# Substitutions in a minibinder against a Dialister micraerophilus helix-turn-helix protein

The target is a DNA-binding helix-turn-helix protein from Dialister micraerophilus.

Target sequence: MNKKSISVEKTDAVEYMRSFLTEEEKTVLDFQTKLICQFIEARKKQGISQRKLAELTEMKQPSIAKIEKEVTCPQINTLIKLLLPLGKTLAVVPIEK

Starting binder sequence: GEELDEAIEILIEELQEMLEELRELIAEEEDIERLYTAREVAYGLAYLLRRFIEERENGDDDELEELVEELAEVYKAFARFIKEQLDDDDDDDD

A model of the two together, with the target as the first chain:
Amino acid sequence: MNKKSISVEKTDAVEYMRSFLTEEEKTVLDFQTKLICQFIEARKKQGISQRKLAELTEMKQPSIAKIEKEVTCPQINTLIKLLLPLGKTLAVVPIEK
Amino acid sequence: GEELDEAIEILIEELQEMLEELRELIAEEEDIERLYTAREVAYGLAYLLRRFIEERENGDDDELEELVEELAEVYKAFARFIKEQLDDDDDDDD
Repeated sequence: MNKKSISVEKTDAVEYMRSFLTEEEKTVLDFQTKLICQFIEARKKQGISQRKLAELTEMKQPSIAKIEKEVTCPQINTLIKLLLPLGKTLAVVPIEK
Repeated sequence: GEELDEAIEILIEELQEMLEELRELIAEEEDIERLYTAREVAYGLAYLLRRFIEERENGDDDELEELVEELAEVYKAFARFIKEQLDDDDDDDD
């Protein structure tokens, strides 16, 4: 059992929030959500704590905790800095049909 | 007028407080799937708040009345969502 009462299955609040957005805005929202969650997932899968990542990047641990807690997307240079020790990067890719 | 503008400000502040509650839930969430959902909702709320603030600055009275109605509905929807997050330990036996 890996699910709780938090439902991803389009709760009324989620669907109502999205009804205010254009398709472009939904795309940005979905991308920013996916990007930060992929970073968190990559860090956790590699068994690297926020403290260890702070050491690897010469950042302060509270700064990394804030990035993972905050709902805004950090600057690209910050993301690349965090992703490098995880063996990952960012790239421009084609949109597929 | 001033009463409409005050109502809008109060609703925006309430939604900002809800966003902070979501940030705290995100900080404590250990399940990746639930983290994805919570962040999606929080990003969306943050995005809507920015847009509502911009609309407040540019709206006439008719547009501001519509803004109040939209803010109130967003508040009700997210208040329910946050309540559901507080019950995420399966204590909904009622």

All structures and outcomes here come from comparing computed predictions, not from measurements.

## I26F/R34F/Y43W/E73F

All told, the I26F/R34F/Y43W/E73F variant is predicted to bind more weakly than the starting binder, which remains the working design. The binder's Y43, on helix 2, originally lies against target L29, Q32, T33, V71 and T72 and hydrogen bonds to the V71 backbone. Tryptophan is larger and lacks the hydroxyl, so it may fit poorly. However, the variant cannot be placed reliably, and the three new phenylalanines could also be responsible.

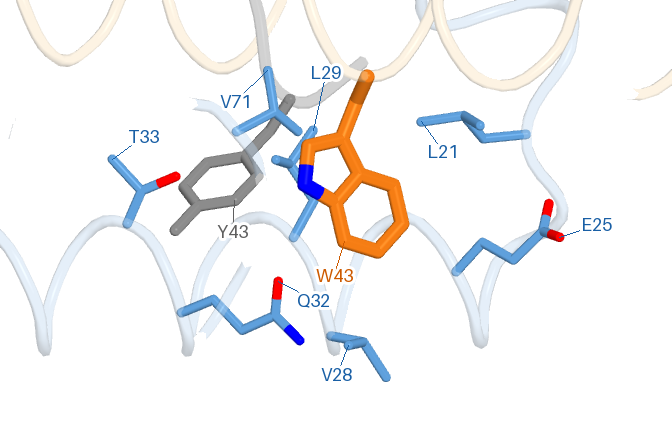
Y43W near target L29, Q32, T33 and V71, with the old side chain gray, the new one orange and target residues blue. In every panel, a dashed line is a polar contact in that particular model; the discussion ignores those that don't recur across predictions.

## R23H/E40R/A42V

The thing to know about R23H/E40R/A42V is that it leaves the predicted interaction about the same, so it is not kept. Binder E40 forms a salt bridge with target R18 but sits near the like-charged D30. Arginine reverses this, pairing with D30 while approaching R18, which plausibly trades one compromise for another. Binder H23 gives up a salt bridge to target E70, and binder V42 only grazes target V71.

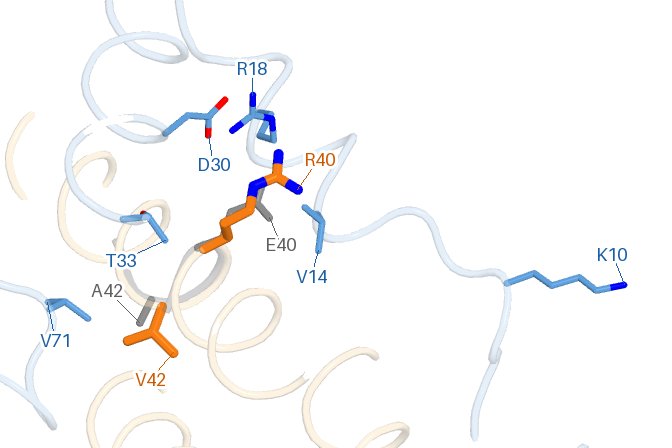
E40R and A42V with target R18, D30, T33 and V71.

## E24R/A42L/E84K

With E24R/A42L/E84K, modelled binding holds steady, and the working design stays. On binder helix 1, R24 loses the glutamate's salt bridge to target K69. Binder L42 rests on target V71 as alanine did, and binder position 84 has no lasting contact either way. The salt bridge may be dispensable, or its loss offset elsewhere.

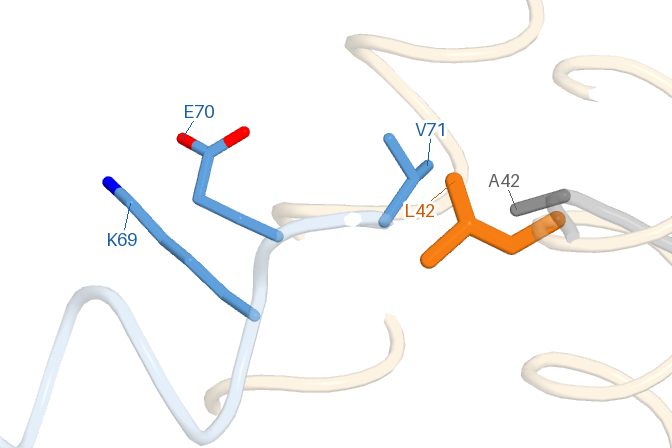
A42L beside target K69, E70 and V71.

## A42G/A77E/D88E

Overall, the A42G/A77E/D88E variant is expected to bind no differently and is set aside. Without its methyl group, binder position 42 scarcely reaches target V71. On helix 3, binder position 77 switches from target A13 to Y16, while position 88 stays out of contact. Glycine, valine and leucine at 42 have all appeared in neutral variants, suggesting a tolerant site.

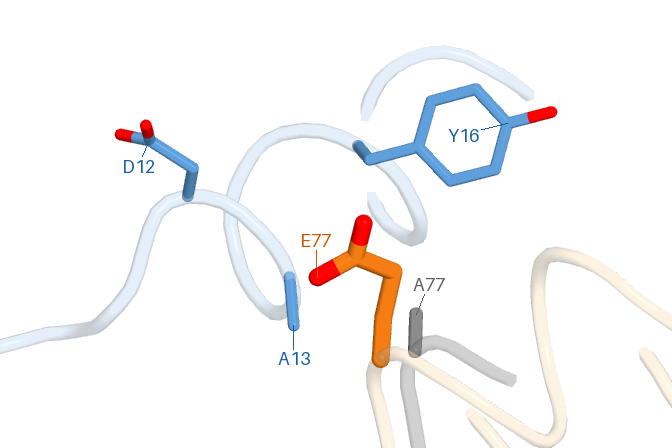
A77E beside target D12, A13 and Y16.

## R34W/Y43H

The main point about R34W/Y43H is that it weakens the predicted interaction, so it is dropped. In the working design, binder R34 lies against target K4 and I6. Tryptophan replaces that flexible side chain with a rigid one, while histidine at binder position 43 offers a smaller, more polar ring than tyrosine. Either could matter, but no dependable arrangement of the complex emerges to tell us which.

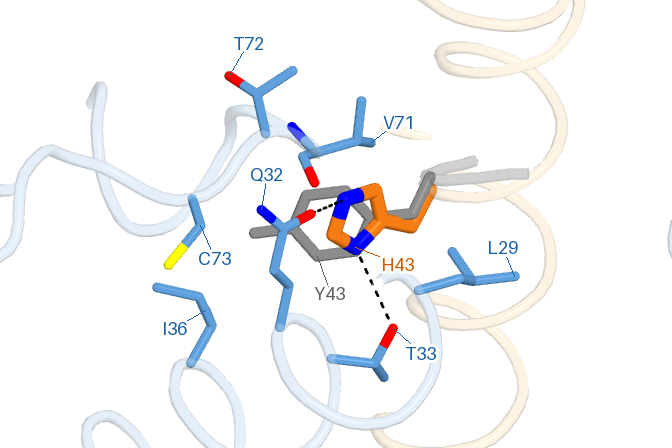
Y43H among target Q32, T33, I36, V71 and T72.

## Y43F/G44H/E70Q

On trying Y43F/G44H/E70Q, predicted binding rises, and this becomes the working design. Binder G44 hardly reached target M17 and L29. Histidine fills that space, touching target V14, M17, R18 and L29 and hydrogen bonding to R18, which loses its salt bridge with binder E40.

Binder F43 gives up the hydrogen bond to target V71 and the contact with L29, but gains the nonpolar I36. Binder Q70 touches target F20 as glutamate did. The added packing at 44 is an appealing explanation, although no substitution is tested alone.

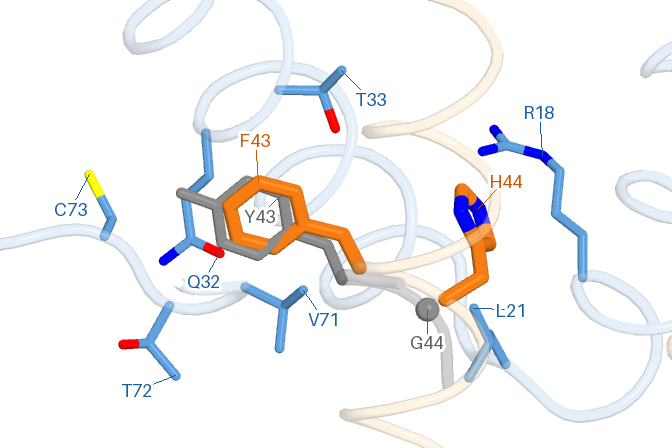
Y43F and G44H with target R18, Q32, T33, V71 and T72.

## A27L/L48K

Taken together, A27L/L48K is predicted to bind more weakly than the new working design and is not kept. Binder L48 sat on the hydrophobic target residues M17 and F20. In the variant the binder docks differently, with K48 pairing with target E25 and position 27 losing target K69. A new salt bridge may be poor compensation for leaving a nonpolar patch.

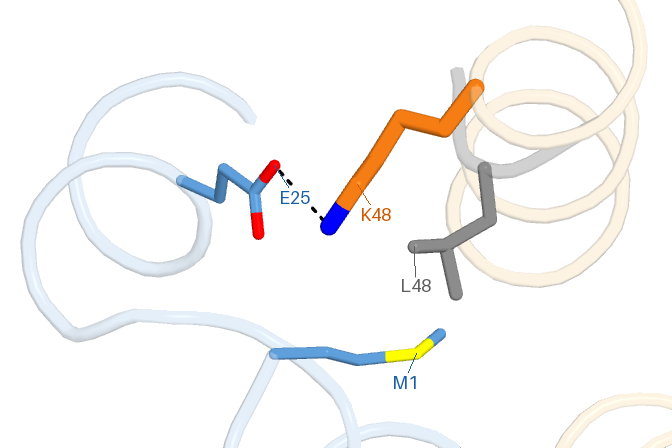
L48K with target M1 and E25, the old binder laid onto the new pose.

## L35R/Y47W

What matters about L35R/Y47W is that it greatly weakens the computed interaction, so the working design stands. Binder L35 normally meets target I40, while binder Y47 covers target L21, E25 and L29 and hydrogen bonds to E25. The variant puts a charge at a hydrophobic contact and replaces the phenol with a bulkier ring. Both are plausible costs, but its own contacts are too uncertain to read.

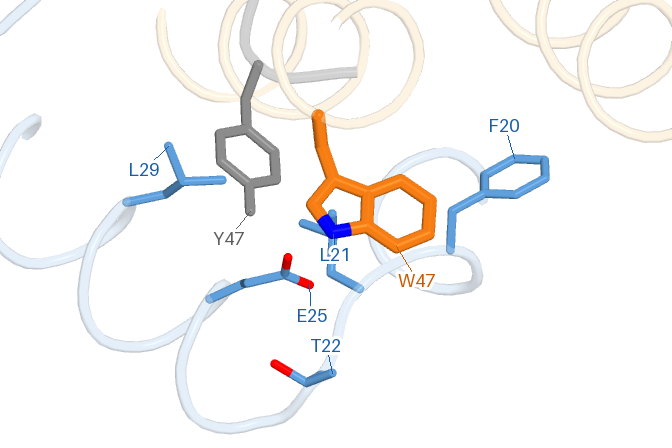
Y47W near target L21, E25 and L29, the variant laid onto the earlier design's pose.

## E20P/I26Y/R39P

With E20P/I26Y/R39P, modelled binding drops sharply, and the variant is discarded. Binder E20 had a salt bridge to target K69. Binder R39 lay along target I36 and C37 and hydrogen bonded to the backbone of E68 and E70. Proline lacks the amide hydrogen that a helix relies on, so placing one in each of two helices probably disturbs the binder itself. No trustworthy bound structure is available to check this.

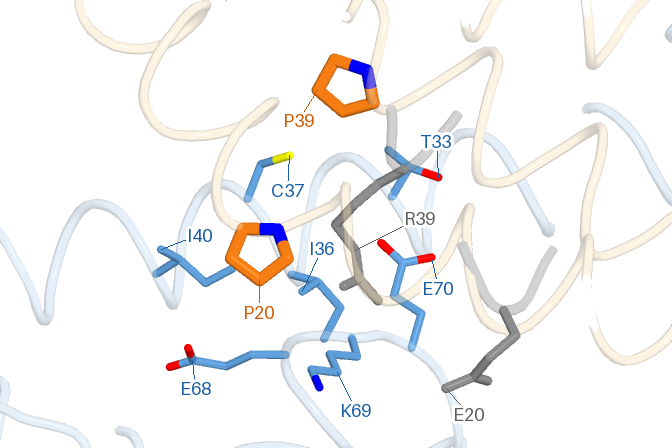
R39P and E20P with target I36, C37, E68, K69 and E70.

## R39H/V41A

All told, the R39H/V41A variant is predicted to bind more strongly, and both substitutions carry forward. Binder H39 retains target I36, C37 and the E68 backbone hydrogen bond, and adds packing against I40. The bond to target E70 is lost, as is binder E20's salt bridge to target K69. Binder position 41 only brushes target V14 and M17 before and after. A compact ring may suit the nonpolar surface around 39, though the alanine could also contribute.

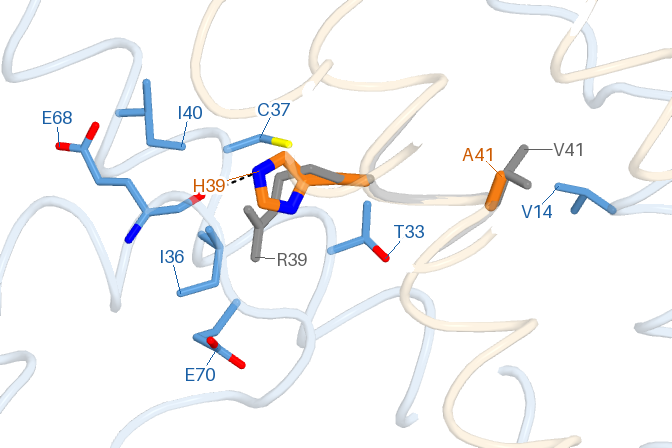
R39H and V41A with target V14, I36, C37, I40 and E68.

## A27F/E30M/I32K/E40F

The thing to know about A27F/E30M/I32K/E40F is that it weakens the predicted interaction by a large margin, so it is not kept. Binder E40 by now pairs with target K10; phenylalanine touches target V14 and T33 but cannot form that bridge. Binder F27 loses target K69, binder M30 finds no stable partner, and binder K32 still touches target E41. The backbone hydrogen bond from the binder's loop residue E29 to target K44 also disappears. These losses may add up.

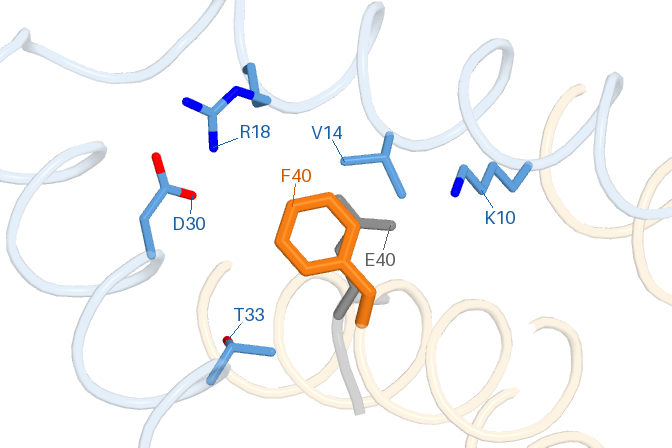
E40F among target K10, V14, R18, D30 and T33.

## E24D/Y36V/R51T

On trying E24D/Y36V/R51T, computed binding falls steeply, and the working design is unchanged. Binder Y36 had covered target T33 and C37, and binder R51 had reached both the target's F20 backbone and E25. Binder E24 had no persistent contact. Valine and threonine are short, beta-branched and less comfortable in helices, so reach and helix stability may both suffer, although the variant's placement is unresolved.

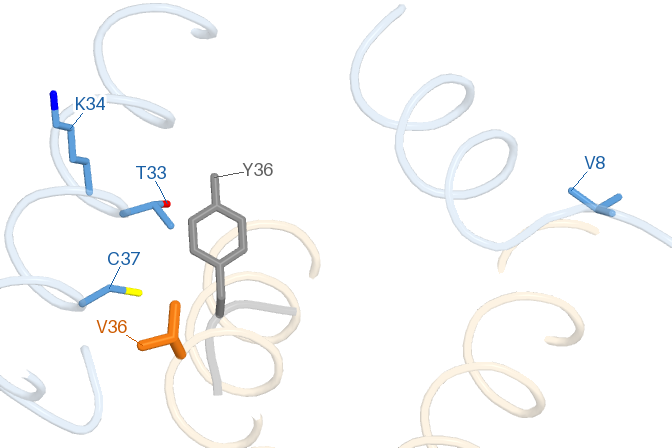
Y36V near target T33, K34 and C37.

## Y47K/L48V

On balance, the Y47K/L48V variant is expected to bind about as well as the working design and is not adopted. Binder K47 loses target L21 but keeps E25 and L29, replacing the hydrogen bond to E25 with a salt bridge. Binder V48 keeps target M17 and L21 and loses F20. Unlike the earlier lysine at 48, these substitutions preserve each site's broad chemistry, which may explain why they are tolerated.

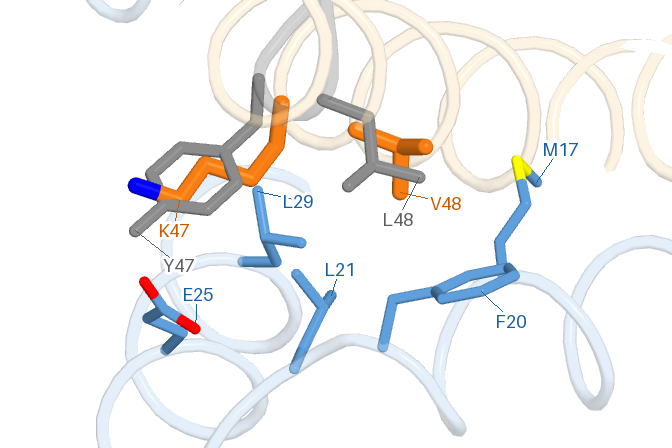
Y47K and L48V with target M17, F20, L21, E25 and L29.

## E14K/V74M/A77L/E84R

The main point about E14K/V74M/A77L/E84R is that it strengthens the predicted interaction, and all four substitutions enter the working design. On binder helix 3, A77 touched only target A13, whereas leucine spans D12, A13 and Y16. Binder M74 keeps target Y16 and M17 but releases F20, which binder F52 now meets. Binder R84 only skims target D12, and binder K14 has no stable contact. Broader packing by helix 3 is a reasonable inference, but contacts shift elsewhere too, including a new hydrogen bond from binder R23 to the target's E70 backbone.

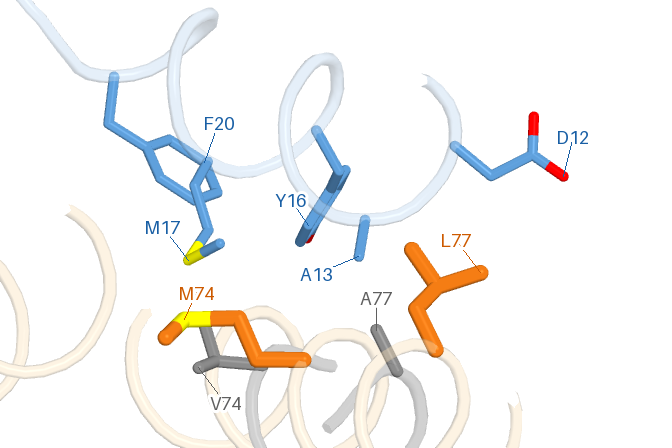
V74M and A77L with target D12, A13, Y16, M17 and F20.

## E2K/T37S/E55R

With E2K/T37S/E55R, modelled binding drops, and the variant is left behind. None of these binder positions holds a lasting target contact before or after, so direct contacts do not explain the result. Elsewhere, binder R23 and A27 lose target E70 and K69, while binder L45 and A46 gain target M17 and V71.

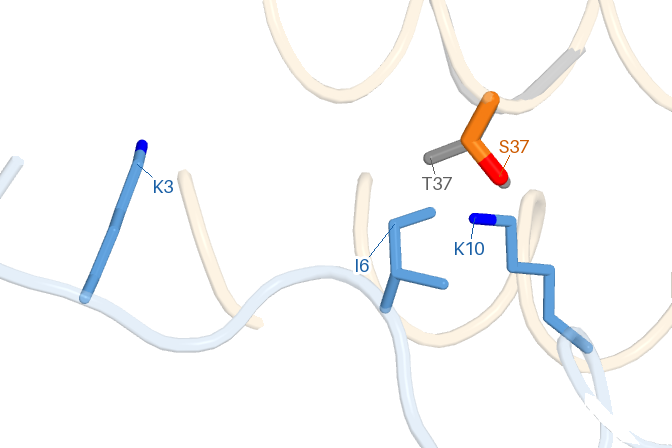
T37S near target K3, I6 and K10.

## T37S/E73L

Overall, the T37S/E73L variant is predicted to bind far more weakly and is not kept. Binder E73 lay against target Y16, but the variant has no reliable placement to show what leucine does. Both variants with a hydrophobic residue at 73 fare worse, yet so do both containing T37S, so the cause remains open.

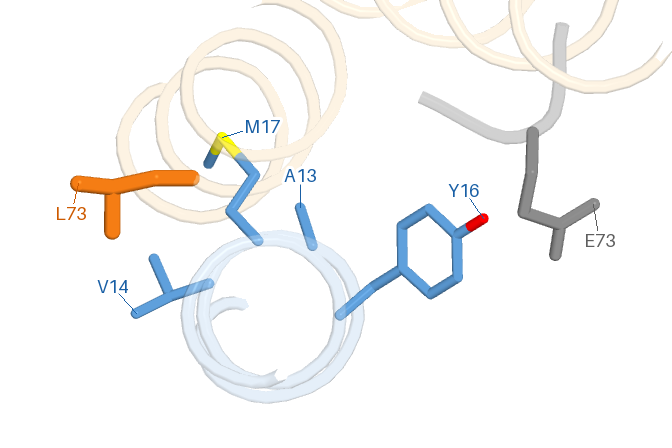
E73L near target A13, Y16 and M17, the variant laid onto the earlier design's pose.

## The resulting design

The best design carries E14K/R39H/V41A/Y43F/G44H/E70Q/V74M/A77L/E84R. Its interface is modelled with confidence, and it is predicted to bind far better than the starting binder.

Final binder sequence: GEELDEAIEILIEKLQEMLEELRELIAEEEDIERLYTAHEAAFHLAYLLRRFIEERENGDDDELEELVEQLAEMYKLFARFIKRQLDDDDDDDD

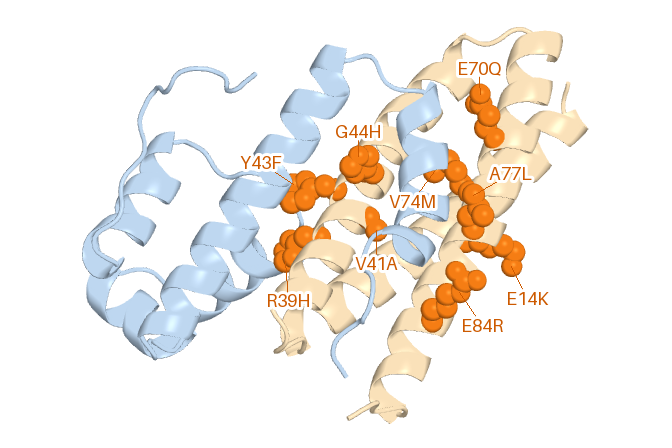
The whole final complex, with the target pale blue, the binder pale orange and side chains that differ from the start as orange spheres.

## What this target wants from a binder

The predictions favor an interface carried by binder helix 2, with the caution that every substitution was judged alongside others. They favor rings at its center: histidine at 39 against target C37 and the E68 backbone, phenylalanine at 43 among target Q32, T33, I36 and V71, and histidine at 44 to pack and hydrogen bond at target R18. Binder position 47 suits a side chain that both packs and offers target E25 a polar partner, as tyrosine or lysine does. Position 48 appears best kept nonpolar for target M17 and L21. On binder helix 3, methionine at 74 and leucine at 77 are favored over the target's A13, Y16 and M17.

The predictions also support keeping binder L35, Y36, R51 and, less clearly, T37 and E73, while position 42 accepts several sizes. They disfavor variants with prolines inside the helices, positive charges at the hydrophobic positions 35 and 48, bulky residues at 27, phenylalanine at 40, histidine at 43, or tryptophan at 43 or 47.